# A minibinder against ribosome hibernation promoting factor

A surface that mixes aromatic rings and aliphatic side chains with carboxylates and exposed backbone poses a double problem: a binder must cover the nonpolar parts while compensating polar groups for the water they lose. The site considered here, on ribosome hibernation promoting factor from Gammaproteobacteria, is such a surface.

Target sequence: MQLALSGHHVDITDSLREYTTTKFNKIKRHFDKVIDVHVILSVEKLEQKAEATIQLNGTRIFAEDTQENMYAAIDTLVDKLDRQVVKHKEKTSSHR

Starting minibinder, 63 residues: SEMSEEEQLKFFESQLKFMSRLFERHKKEAKREKGGEDEDEILKRVLKKMQKEYEEFLKRLRQ

All structures and binding effects are computed, and none is measured by experiment. Each trial modifies the best design so far, called the parent.

## Trial 1: Q to N at position 15

Following this substitution, the binder is predicted to bind more strongly. Q15, on the binder's first helix, hydrogen-bonds to target N69, whereas asparagine bonds to the backbone of target M70 and rests against Y71. The shorter amide apparently fits this spot better, and it is carried forward.

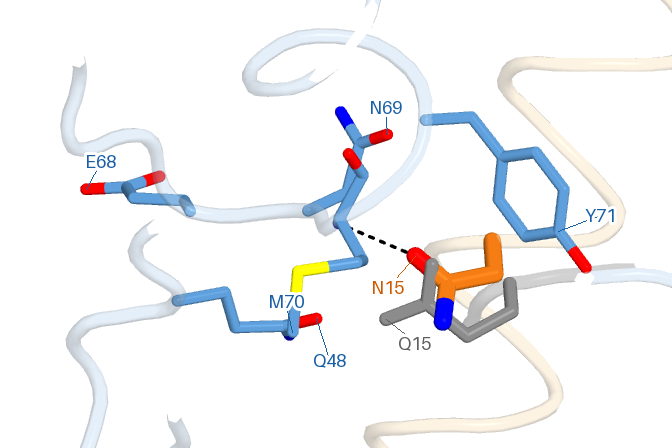
Q to N at position 15 (old side chain gray, new orange), with target Q48, E68, N69, M70 and Y71 in blue. Throughout, dashed lines are the polar contacts of just the one model drawn; some don't hold up in repeat predictions, and the text doesn't count them.

## Trial 2: E to Q at position 53

Set against the parent, this variant has inferior predicted binding. E53, on the binder's second helix, hydrogen-bonds to target S15 and to the backbone of D14 and S15. Glutamine loses the backbone bonds. A carboxylate probably suits the free NH groups at the start of this target helix better, and glutamate stays.

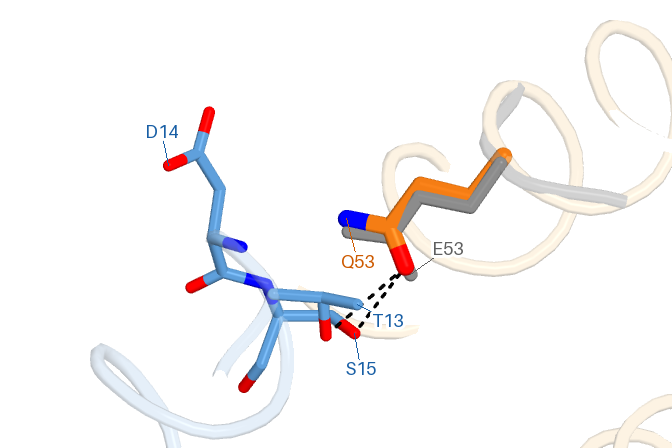
E to Q at position 53, with target T13, D14 and S15.

## Trial 3: E to D at position 39

This substitution leaves the computed stability of the complex essentially unchanged. Either acid forms a salt bridge from the second helix to target K26, so length seems unimportant. The parent stands.

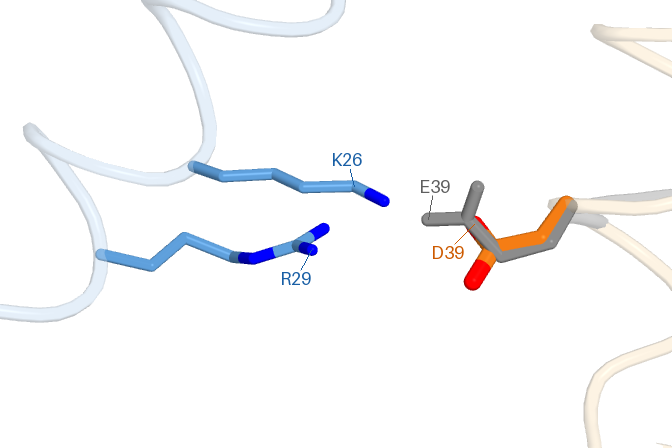
E to D at position 39, with target K26 and R29.

## Trial 4: F to Y at position 11

With tyrosine here, the binder is expected to bind more strongly. The first-helix ring keeps its contacts with target V10 and Q48 and now also reaches V43. Fuller coverage of this patch may explain the gain, and Y11 joins the parent.

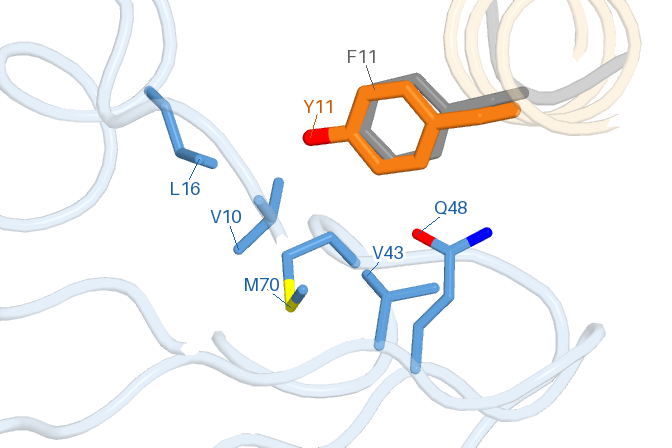
F to Y at position 11, with target V10, V43 and Q48.

## Trial 5: S to V at position 14

The valine variant is far inferior to the parent in modelled binding. Binder S14 hydrogen-bonds to the backbone of target E68, while valine makes no lasting contact. The binder shifts, and its K49 leaves target D14. The missing hydroxyl or the added branching could be responsible, and serine is retained.

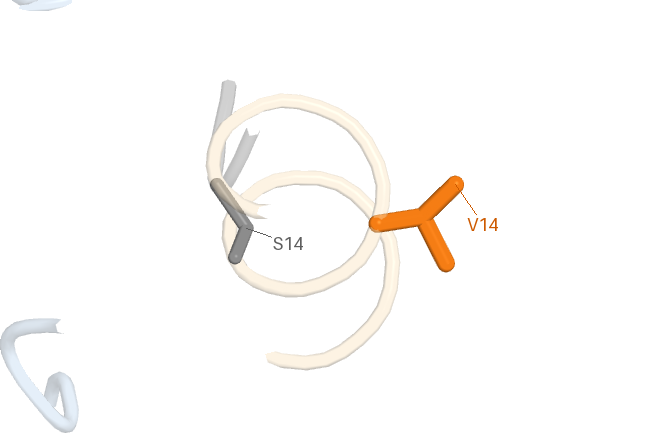
S to V at position 14, with the old binder superimposed on the new pose.

## Trial 6: K to L at position 49

Leucine is predicted to destabilize the complex severely and is discarded. Binder K49 lies against target D14 and S15 and forms a salt bridge with E18. The variant cannot be placed reliably, so its contacts are unknown, but a purely nonpolar side chain plausibly suits this acidic patch poorly.

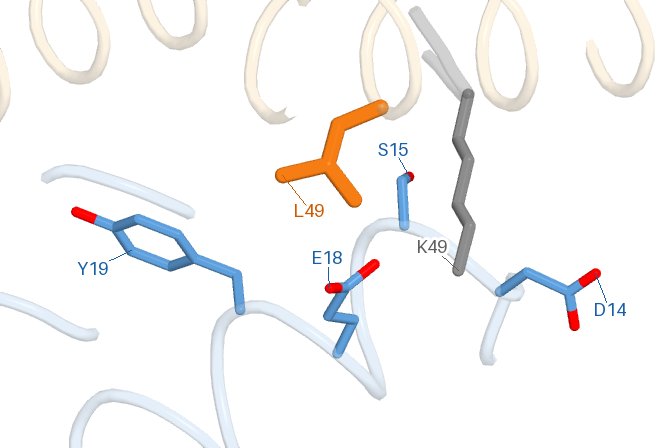
K to L at position 49, overlaid on the parent's pose, with target D14, S15, E18 and Y19.

## Trial 7: K to H at position 10

After this substitution, predicted binding is about as strong as before. The first-helix lysine only grazes target L46, and histidine settles against it without evident benefit. The parent keeps lysine.

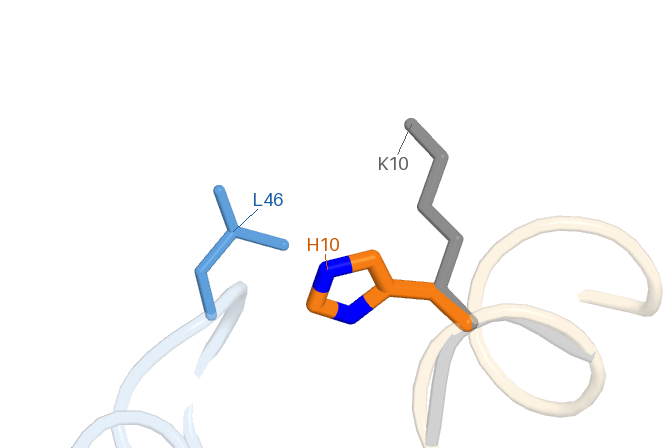
K to H at position 10, with target L46.

## Trial 8: R to H at position 45

Compared with the parent, this variant shows inferior computed binding. Binder R45 lies along target E18 and forms a salt bridge with it, whereas histidine offers only a hydrogen bond. The shorter, mostly neutral ring probably complements the acid less well, so arginine remains.

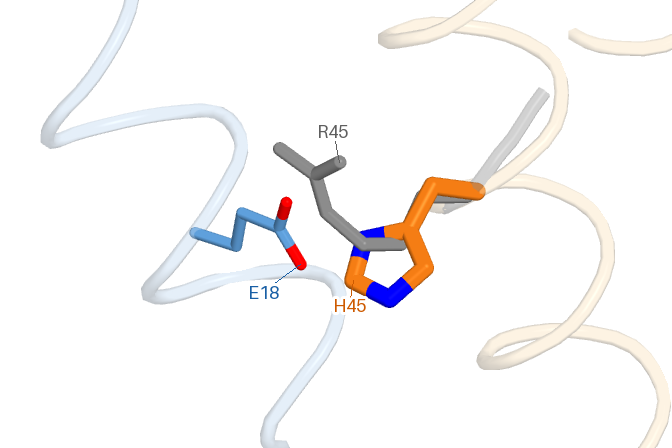
R to H at position 45, with target E18.

## Trial 9: E to D at position 39

Repeated in the parent that carries Y11, this substitution leaves predicted stability about the same. Aspartate makes a salt bridge to target K26, which glutamate here scarcely reaches. The extra pairing brings no clear advantage and is not adopted.

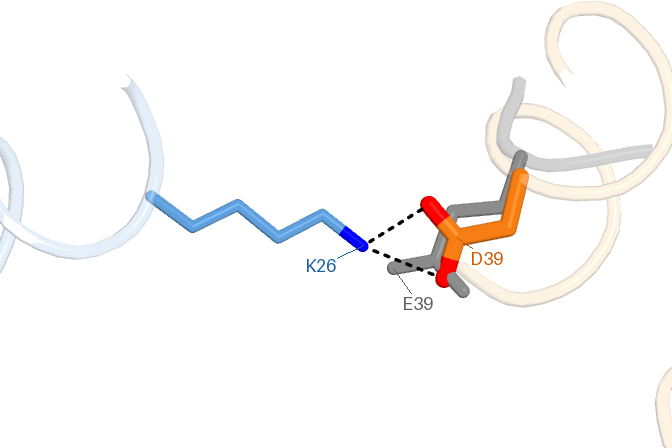
E to D at position 39, with target K26.

## Trial 10: S to V at position 14, R to H at 45, V to A at 46, M to I at 50

Following these substitutions, the binder is predicted to bind far more weakly. Position 14 trades its bond to the target E68 backbone for contact with N69, and position 45 trades its salt bridge for a hydrogen bond. Binder A46 keeps target Y19 but loses E18, while binder I50 keeps target Y71 but loses S15. The pose moves, separating binder M19 and L43 from target Y19. The first two substitutions are each unfavorable alone, so the others cannot be judged. None is kept.

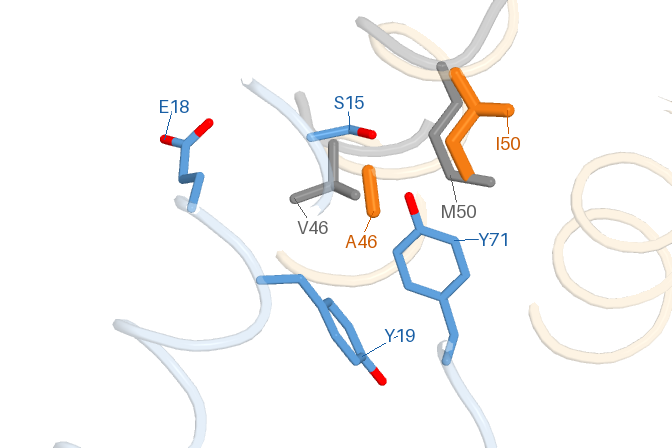
V to A at position 46 and M to I at 50, with target S15, E18, Y19 and Y71.

## Trial 11: E to D at position 2, K to H at 10, F to Y at 18, M to L at 50

Set against the parent, this variant has superior predicted binding. Binder D2, in the N-terminal loop, turns a marginal contact with target H9 into packing and a hydrogen bond. Binder Y18 preserves the ring's contacts with target N69, Y71 and A72 and adds a hydrogen bond to D75, a natural partner for its hydroxyl. Binder H10 meets target L46, and binder L50 keeps target Y71 while releasing S15.

Elsewhere, binder S14 and N15 gain bonds to target Q48, and the binder's S1 backbone switches from target H9 to D11. The added hydrogen bonds may explain the gain, but no single substitution can be credited, and histidine alone was neutral. All four are carried forward.

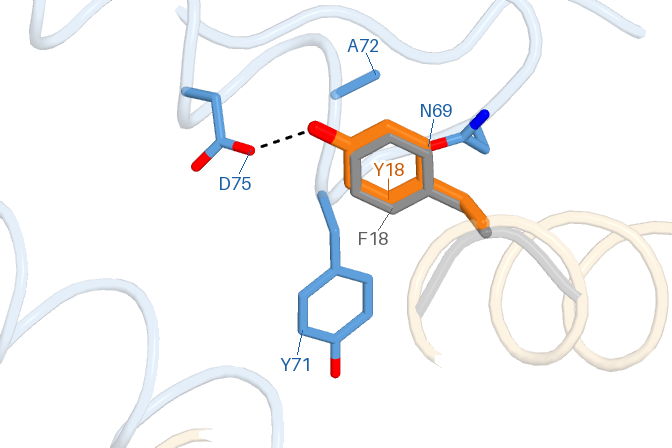
F to Y at position 18, with target N69, Y71, A72 and D75.

## Trial 12: E to Q at position 39

Glutamine leaves the modelled complex about as stable as before. The salt bridge to target K26 disappears without replacement, suggesting, as the aspartate trials do, that it contributes little. The parent is unchanged.

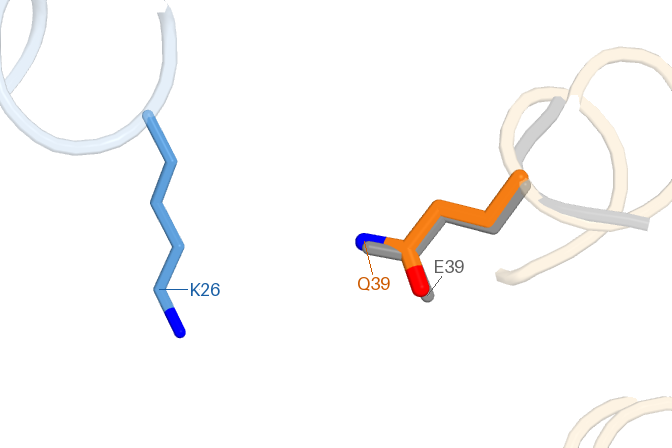
E to Q at position 39, with target K26.

## Trial 13: S to W at position 1, M to T at 3, E to Q at 7, K to Y at 49

With these substitutions, expected binding is much weaker. Position 1 loses its backbone bond to target D11, position 3 lets go of target V10 and V43, and position 7 still only brushes target K45. Binder Y49 touches target S15 and Y19 but lacks the E18 salt bridge. The binder shifts, its D2 leaving target H9, despite new bonds to target N69. Both the released loop and the lost charge may contribute, and the set is rejected.

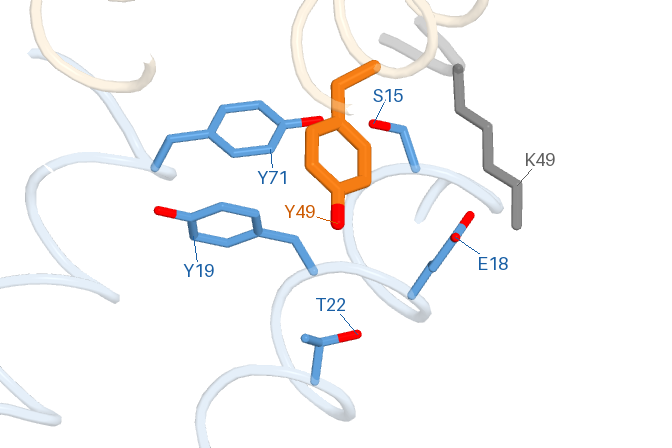
K to Y at position 49, with the old binder superimposed on the new pose, beside target S15, E18 and Y19.

## Trial 14: E to Y at position 53

The tyrosine variant is inferior to the parent in computed binding. The ring still touches target T13 but makes none of glutamate's hydrogen bonds to T13, D14 and S15. As with glutamine, this points to a preference for a carboxylate, which is retained.

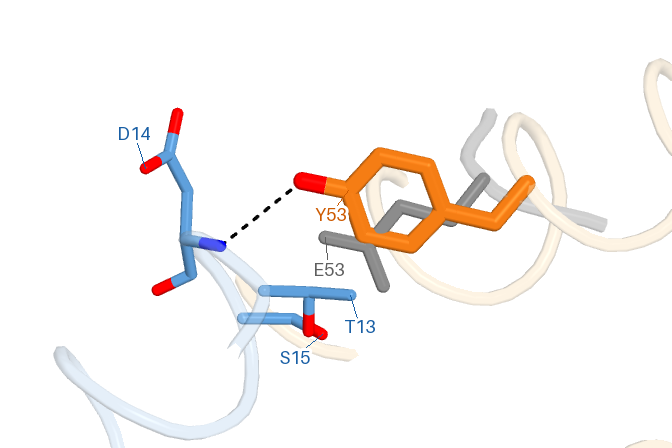
E to Y at position 53, with target T13, D14 and S15.

## Trial 15: S to A at position 1, I to V at 42, L to F at 43, K to A at 49

These substitutions greatly destabilize the predicted complex and are dropped. Binder V42 preserves contact with target T22, and binder F43 gains packing against target Y19. However, position 1 loses its bond to target D11, and position 49 keeps target S15 but loses D14 and E18. The missing lysine is a likely cause, given trial 6, although it is not isolated here.

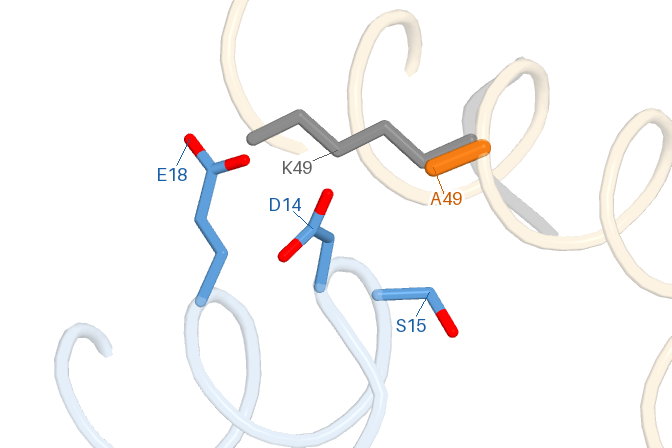
K to A at position 49, with target D14, S15 and E18.

## Trial 16: H to V at position 10, N to Q at 15, M to Y at 19, V to I at 46

Following these substitutions, modelled binding is far weaker. Position 10 loses target L46, and position 15 loses its bond to the target Y71 backbone while gaining one to N69. The larger residues at 19 and 46 keep the same partners, yet binder M3, Y11 and S14 lose target V10, V43 and Q48, respectively. Reversing trial 1 probably contributes, and crowding may too, but the effects cannot be separated. The parent stands.

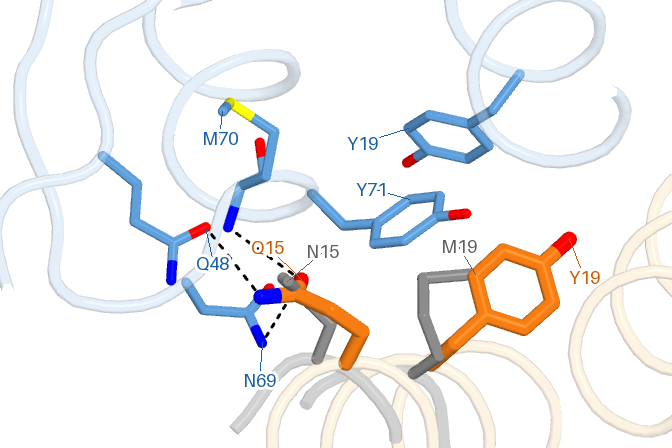
N to Q at position 15 and M to Y at 19, with target Y19, Q48, N69, M70 and Y71.

## The resulting design and the target's preferences

The best design comes from trial 11 and is predicted to bind far better than the start, with a confidently modelled interface. Its new residues are D2, H10, Y11, N15, Y18 and L50.

Final sequence: SDMSEEEQLHYFESNLKYMSRLFERHKKEAKREKGGEDEDEILKRVLKKLQKEYEEFLKRLRQ

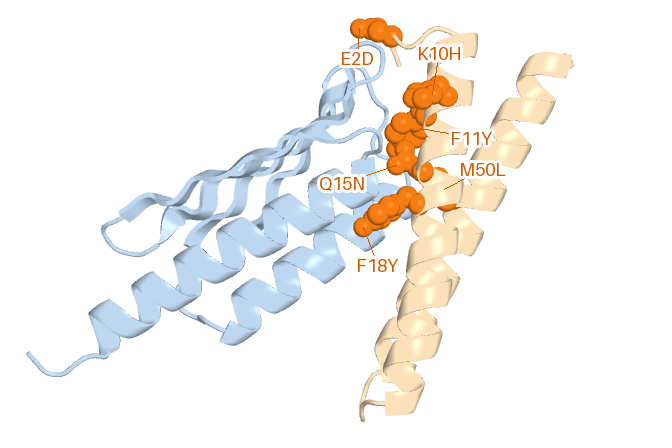
The final complex, with the target pale blue, the binder pale orange and side chains that differ from the start as orange spheres.

On the binder's first helix, the predictions favor tyrosine at 11 over target V10 and V43, a small hydrogen-bonding residue at 14, and asparagine at 15 against the target backbone at M70 and Y71. Tyrosine at 18 and the loop aspartate at 2 are supported only as part of a group. On the second helix, they favor long cationic side chains at 45 and 49 around target E18, and a carboxylate at 53 beside target T13 to S15. Nonpolar residues at 19, 46 and 50 cover target Y19 and Y71, although their ideal sizes are not tested individually.

Position 39 tolerates either acid or glutamine. The predictions disfavor valine at 14, leucine at 49, histidine at 45 and glutamine or tyrosine at 53, with the largest penalties where an aliphatic side chain replaces a polar contact.